# Mutating a nanobody against a DUF2203 domain-containing protein

The starting design was a 125-residue nanobody (VHH) that met its target through CDR2 and CDR3. The target was a DUF2203 domain-containing protein from an Acidobacteriota bacterium. Every structure and outcome here was predicted computationally, and none was tested at the bench.

Target sequence: MDAEPSEPKLFTVQEAQEVVEKIRPMVDRMLRAFSQIREEIESATHEKSLQPGDSEVAQRLESRGVAPRLLKEINGTIQAIQSYGCVVNGPEVGLIDFPCLLGNEIVFLCWKFGEPKIGHWHRIPDGFAGRRALLERDDGAQSVTIVH

Starting nanobody: QVQLVESGGGSVQAGGSLRLSCAASGNTSSIKVMGWFRQGPGKEREGVASIYRQYNQPYYTDSVKGRFTISQDNAKNTIYLQMNSLKPEDTAMYFCAGLVSFTGDPFDASSYDYWGRGTQVTVSS

In silico complex, binder last:
């Protein structure tokens, strides 16, 4: 499908938080699938005294049928999460970004699995390492406002 | 496979303008970021400008802010670099590059997956 791209969904903090609650169990499943792949690599490596990157390890995992199934599950889960309009930028560690408009710039609201709520944002090029905290406003209403 | 082809280079006097084009072909839907890099005589390749295609969101290095403008025409799979107020220091081979990930640094050449062959820009004093 190489038609004109759809306009991206832009999230408010509240909209992104609602999606986090829906996708949290999906991200959990995805991370568990990655953990299972790591365990299979360790098992195959230990059995034959191989290194994790050896081509024989990959061949053994593929012939057992476990790694292809887990990879298919991971890819399907990524697609399902992204169908909400967010971006899975760190699937192995559960990093999810939500496009958000700050002034005239699109930035990412940033959530990592294990965090209780969305609490950070970053400019797209700054990435996770450059994320900044969201601030609550004290204006007589309970709201979260992106500052900086 | 993606192919990037730059055009529009040439020679101009200081203060002049040039507009570079980079046409992308092949499996271009995988490219998230497109950028311009340059390499001057005896210098390392450096980032110039980048654009996040889905968001039409540009970024610039400090040395070109206010003088250069990156833009795109997604219908033609082409990005442009409008270079105004050119200086002799802008003399370089200019390269178009494509990056398939949002997590790469858009000004770090090692982050990029696809490269064009470059087009020469020469600015005389």

Residues are numbered sequentially along each chain, without an antibody numbering scheme.

In CDR2, the binder's Tyr52 lay against the target's Ile124 and Pro125, while Tyr55 sat in a neighbouring hydrophobic patch. Binder Gln57 and Tyr59 made hydrogen bonds to the strand carrying target Glu105 and Ile106. From CDR3, Phe102 met target Val87 and Phe108, Thr103 met target Asn89, and Pro106 rested on target Pro125.

Each variant added one mutation to the incumbent, meaning the best design up to that point, and was compared with it.

## Variant 1: P106I

Binder Pro106, which rested on target Pro125, became isoleucine. The prediction flagged P106I as a possible no-op for affinity, so the starting design remained the incumbent.

The isoleucine only grazed Pro125. Elsewhere, binder Gln57 gained contact with target Ile106, while binder Thr103 lost contact with target Asn89. These small shifts may have cancelled out.

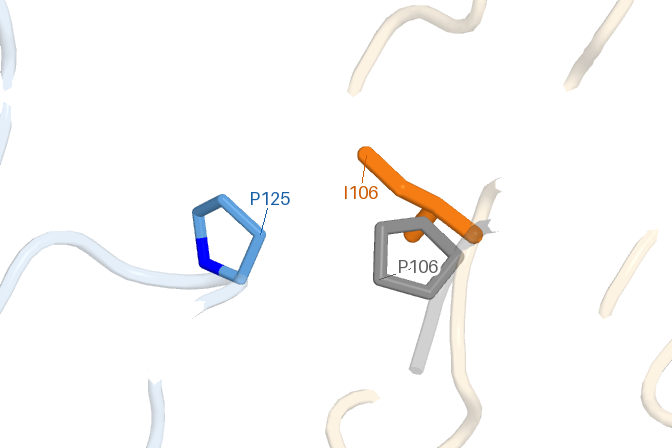
P106I beside target Pro125, with the old side chain in gray, the new one in orange and the target in blue. Here and below, any dashes link polar atoms that lie close in one sampled model; the text goes by what most predictions agree on, which may be fewer bonds.

## Variant 2: Y59H

Binder Tyr59 hydrogen-bonded to target Glu105 and lay against Glu105, Arg123 and Pro125. Owing to Y59H, the predicted complex weakened greatly, and the mutation was dropped.

No reliable pose emerged, so the new contacts were unknown. Histidine can donate a hydrogen bond, but it is shorter than tyrosine and perhaps could not reach the glutamate while covering the same surface.

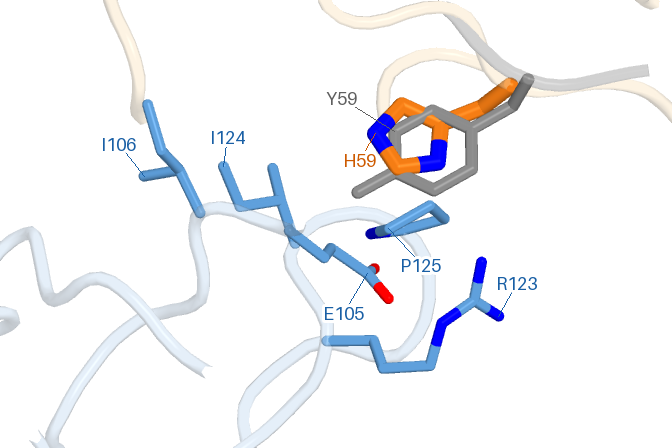
Y59H with target Glu105, Arg123 and Pro125.

## Variant 3: Y59N

The same tyrosine, bridging target Glu105, Arg123 and Pro125, next became asparagine. The model suggested that Y59N left affinity far lower than before, and Tyr59 stayed.

The binder could not be placed with confidence. Asparagine offers a polar group but little reach and no ring, which probably made it a poor substitute.

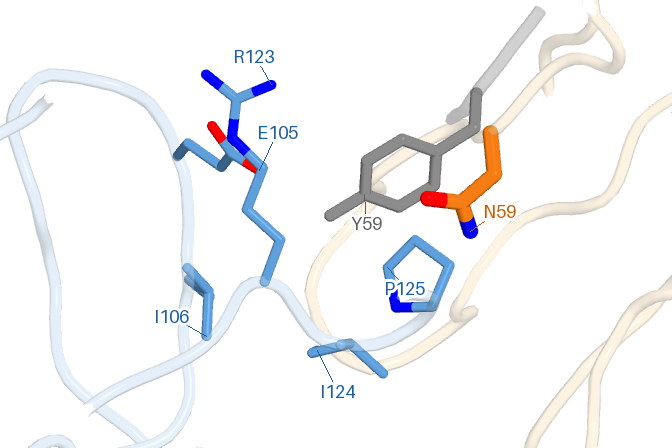
Y59N near target Glu105, Arg123 and Pro125.

## Variant 4: Y59F

Phenylalanine kept the ring of binder Tyr59 but removed the hydroxyl available to target Glu105. Y59F was flagged for a possible large loss of predicted affinity and was discarded.

Again the pose was uncertain. Since only the hydroxyl had changed, this was the clearest hint that its hydrogen bond mattered and that a ring alone was insufficient.

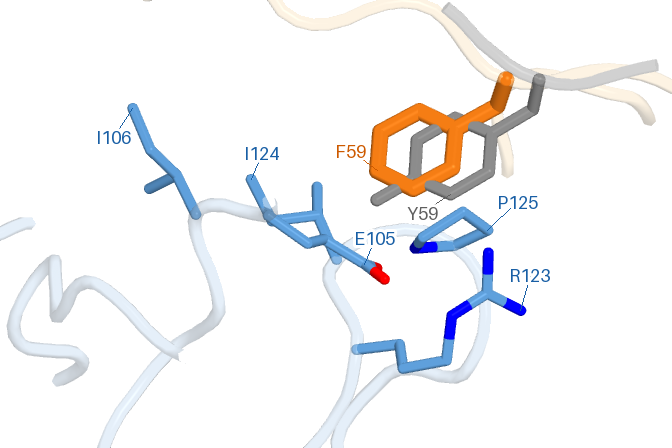
Y59F alongside target Glu105, Arg123 and Pro125.

## Variant 5: D105S

Binder Asp105, in CDR3, had no consistent contact with the target. With D105S, the modelled complex strengthened, and this variant became the incumbent.

Serine made no consistent contact either. Binder Gln57 gained contact with target Ile106, but that had also happened with P106I, without a net benefit. Removing a negative charge or altering the loop's preferred shape might have helped, though the contacts did not explain the gain.

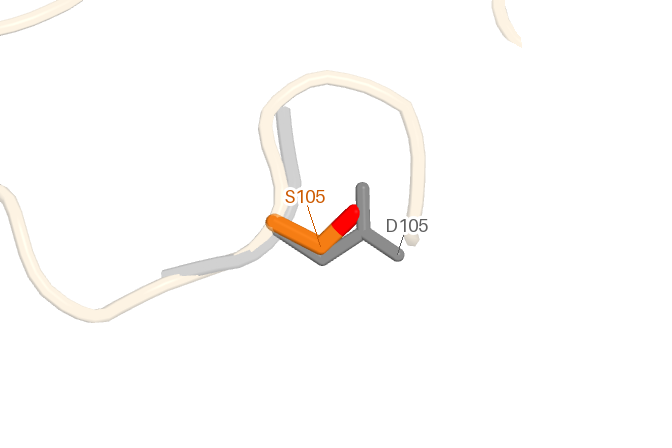
D105S, with no target residue close enough to be drawn.

## Variant 6: F102Y

In the new incumbent, binder Phe102 sat against target Val87, Asn89 and Phe108. The model suggested that F102Y left affinity higher than before, so it was carried forward with D105S.

Tyrosine touched the same residues, and no new hydrogen bond appeared. Its hydroxyl may have suited the partly polar surroundings of Asn89 while the ring preserved the hydrophobic contact, but that was only an inference.

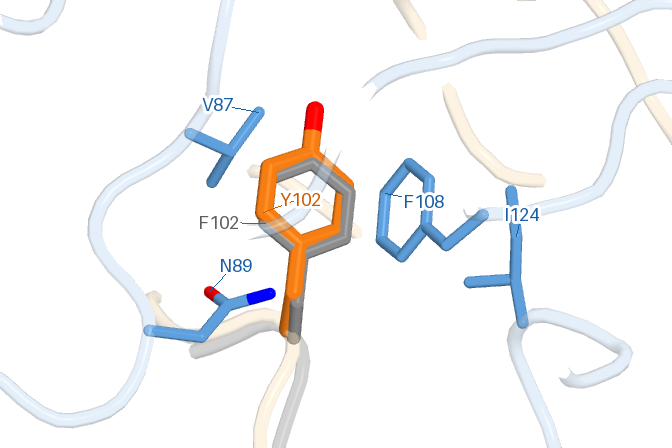
F102Y with target Val87, Asn89 and Phe108.

## Variant 7: Y102D

Binder Tyr102, covering target Val87, Asn89 and Phe108, was then changed to aspartate. The prediction flagged a possible steep affinity loss for Y102D, and the tyrosine was retained.

Aspartate kept no lasting contact with the target. A short, charged side chain was probably ill suited to the greasy surface of Val87 and Phe108, which both aromatic residues had covered.

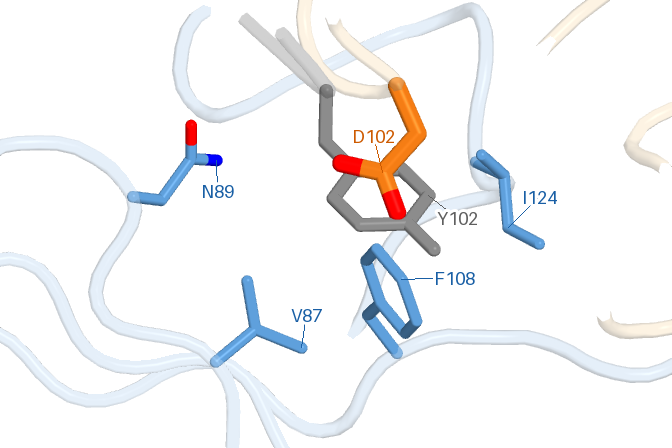
Y102D near target Val87, Asn89 and Phe108.

## Variant 8: Q57R

Binder Gln57 touched target Ile106 and hydrogen-bonded to its backbone. Owing to Q57R, the computed complex became much weaker, leaving the incumbent unchanged.

There was no trustworthy pose to inspect. A backbone hydrogen bond demands fairly exact geometry, and the longer, charged arginine may have been unable to reproduce it. Having target Glu105 nearby evidently did not compensate.

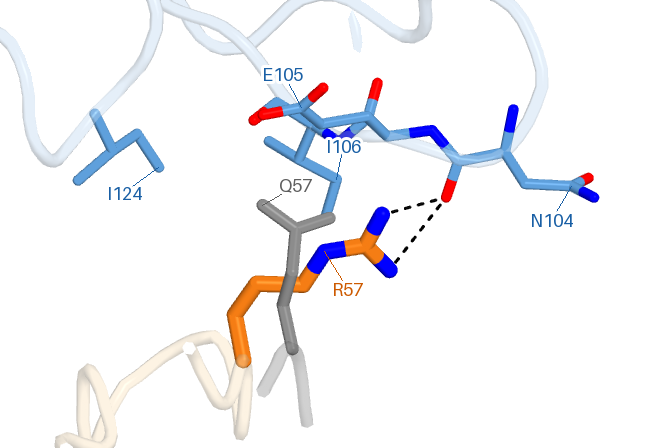
Q57R beside target Asn104, Glu105 and Ile106.

## Variant 9: Y52W

Binder Tyr52 lay against target Ile124 and Pro125. The model suggested that Y52W left affinity far below the incumbent's, and the mutation was rejected.

The prediction did not settle on a dependable binding mode. Tryptophan generally suits hydrophobic surfaces, but its larger ring system may have crowded this spot.

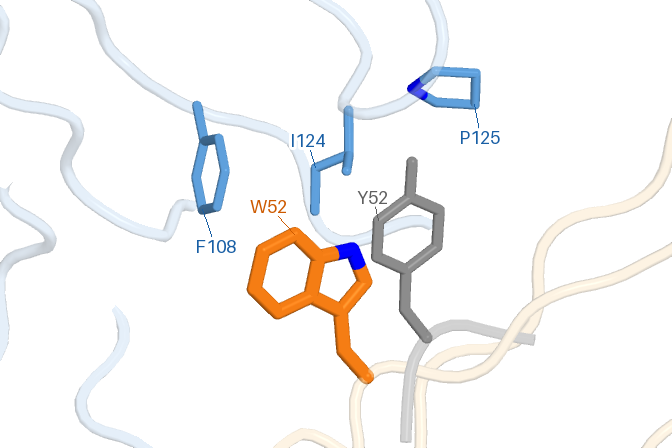
Y52W with target Phe108, Ile124 and Pro125.

## Variant 10: Q54R

Binder Gln54, in CDR2, only brushed Ser6 and Pro8 in the target's N-terminal loop. Q54R was flagged for a possible gain in predicted affinity and joined D105S and F102Y in the incumbent.

Arginine lay against target Glu4 and Pro8, formed a salt bridge with Glu4 and hydrogen-bonded to the backbone of Pro5. The likely benefit was that a larger side chain with a hydrogen-bonding tip engaged a loop that glutamine had hardly used.

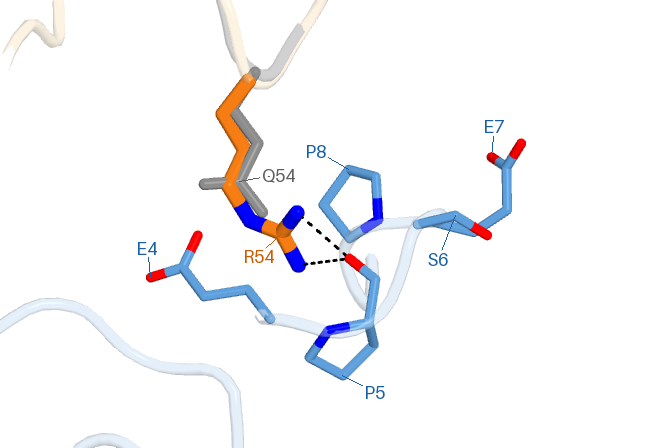
Q54R along the target loop from Glu4 to Pro8.

## Variant 11: Y59R

Binder Tyr59, still hydrogen-bonded to target Glu105 and touching Arg123 and Pro125, became arginine. With Y59R, the predicted complex weakened sharply, so tyrosine stayed.

Arginine formed a salt bridge with Glu105 and kept contact with Pro125, but lost the close packing against Glu105 and Arg123. It may also have been repelled by Arg123. Together, the substitutions here suggested that the site needed both a ring and a well-placed hydroxyl.

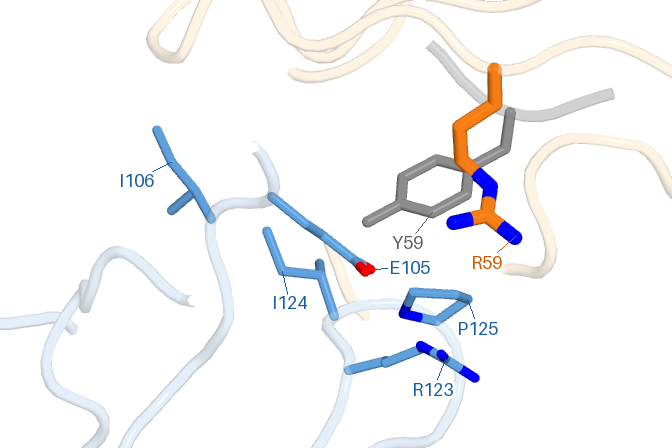
Y59R with target Glu105, Arg123 and Pro125.

## Variant 12: Y55Q

Binder Tyr55 nestled among target Pro8, Pro99, Ile106, Phe108 and Ile124. The model suggested that Y55Q left affinity much lower than before, and it was not kept.

Glutamine reached only Ile106 and Ile124. Binder Arg54 also lost its packing and salt bridge with target Glu4, and its hydrogen bond to Pro5. The tyrosine ring probably both filled the hydrophobic patch and helped position its neighbour.

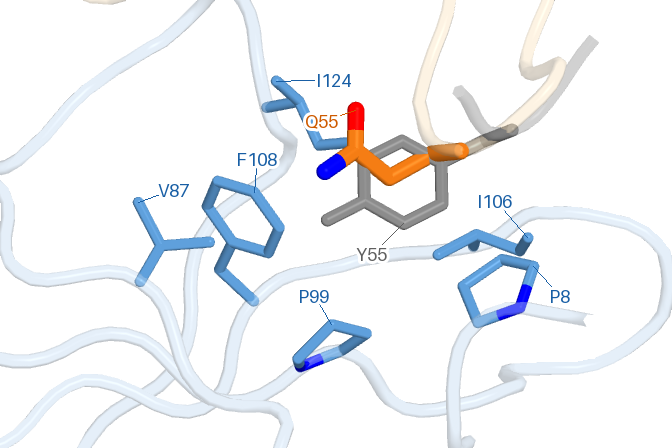
Y55Q amid target Pro8, Pro99, Ile106, Phe108 and Ile124.

## Variant 13: Y55V

Valine was next placed at binder position 55, where tyrosine spanned the patch from target Pro8 to Ile124. The prediction flagged Y55V for a possible major affinity loss, and the incumbent stood.

No convincing pose was found. Valine is hydrophobic but short, so this result and Y55Q both pointed to a need for a large, flat side chain.

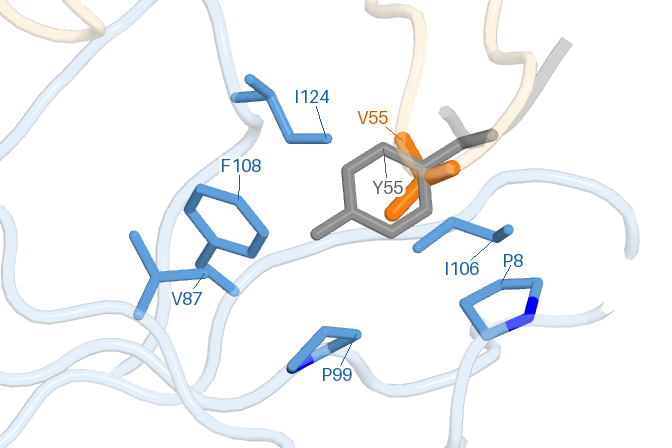
Y55V near target Pro8, Pro99, Ile106, Phe108 and Ile124.

## Variant 14: P106R

Binder Pro106, still resting on target Pro125, became arginine. Owing to P106R, the modelled complex weakened substantially, and proline was retained.

Arginine still touched Pro125, but other contacts loosened. Binder Arg54 lost its packing against target Glu4, as did Tyr59 against Glu105 and Tyr102 against Phe108. Since isoleucine had been tolerated in the starting design, the trouble was more likely arginine's length or charge than the loss of proline itself.

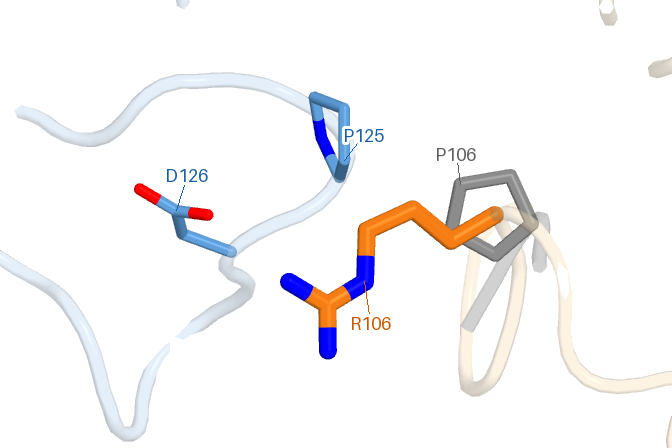
P106R beside target Pro125 and Asp126.

## Variant 15: R54Y

Binder Arg54 touched target Pro8, paired with Glu4 and hydrogen-bonded to the backbone of Pro5. The model suggested that R54Y left affinity about where it was, so arginine stayed.

Tyrosine lay along target Glu4, Pro5, Glu7 and Pro8, and hydrogen-bonded to the backbones of Pro5 and Glu7. The salt bridge therefore seemed dispensable when broader contact and backbone hydrogen bonding took its place.

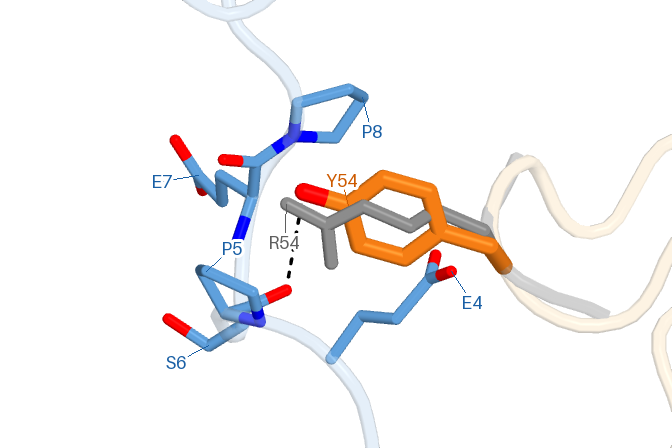
R54Y along the target loop from Glu4 to Pro8.

## The final design

The best design overall carried Q54R, F102Y and D105S. It was predicted to bind far better than the starting nanobody, and its interface was modelled with confidence.

Final nanobody: QVQLVESGGGSVQAGGSLRLSCAASGNTSSIKVMGWFRQGPGKEREGVASIYRRYNQPYYTDSVKGRFTISQDNAKNTIYLQMNSLKPEDTAMYFCAGLVSYTGSPFDASSYDYWGRGTQVTVSS

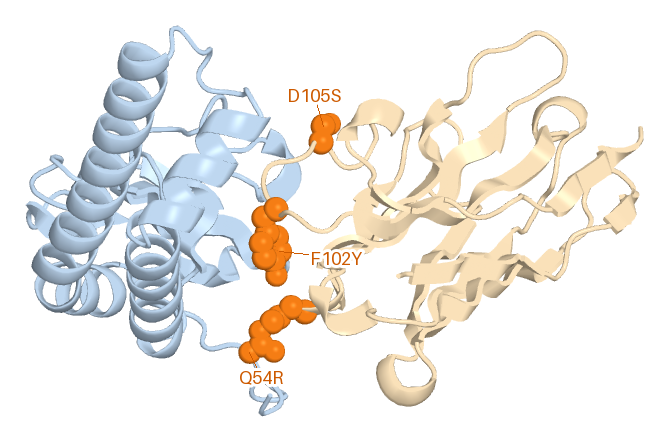
The whole final complex, with the target in pale blue, the binder in pale orange and the side chains that differ from the start as orange spheres.

## What this target wants from a binder

The predictions favored an aromatic core in CDR2: Tyr55 in the hydrophobic patch around target Ile106, Phe108 and Ile124, Tyr52 against Ile124 and Pro125, and Tyr59 offering its hydroxyl to Glu105. They also favored binder Gln57 for its hydrogen bond to the backbone of target Ile106. At binder position 54, arginine and tyrosine served about equally, suggesting that the target's N-terminal loop suited a large side chain able to hydrogen-bond to its backbone.

In CDR3, the predictions favored a ring at position 102, preferably tyrosine, over target Val87, Asn89 and Phe108. Serine did better than aspartate at binder position 105 for unclear reasons, and position 106 accepted proline or isoleucine.

They argued against smaller side chains at binder positions 55 and 59, losing the hydroxyl at 59, tryptophan at 52, aspartate at 102, and arginine at 57, 59 or 106. Even a new salt bridge was not predicted to make up for a well-fitted tyrosine in the core.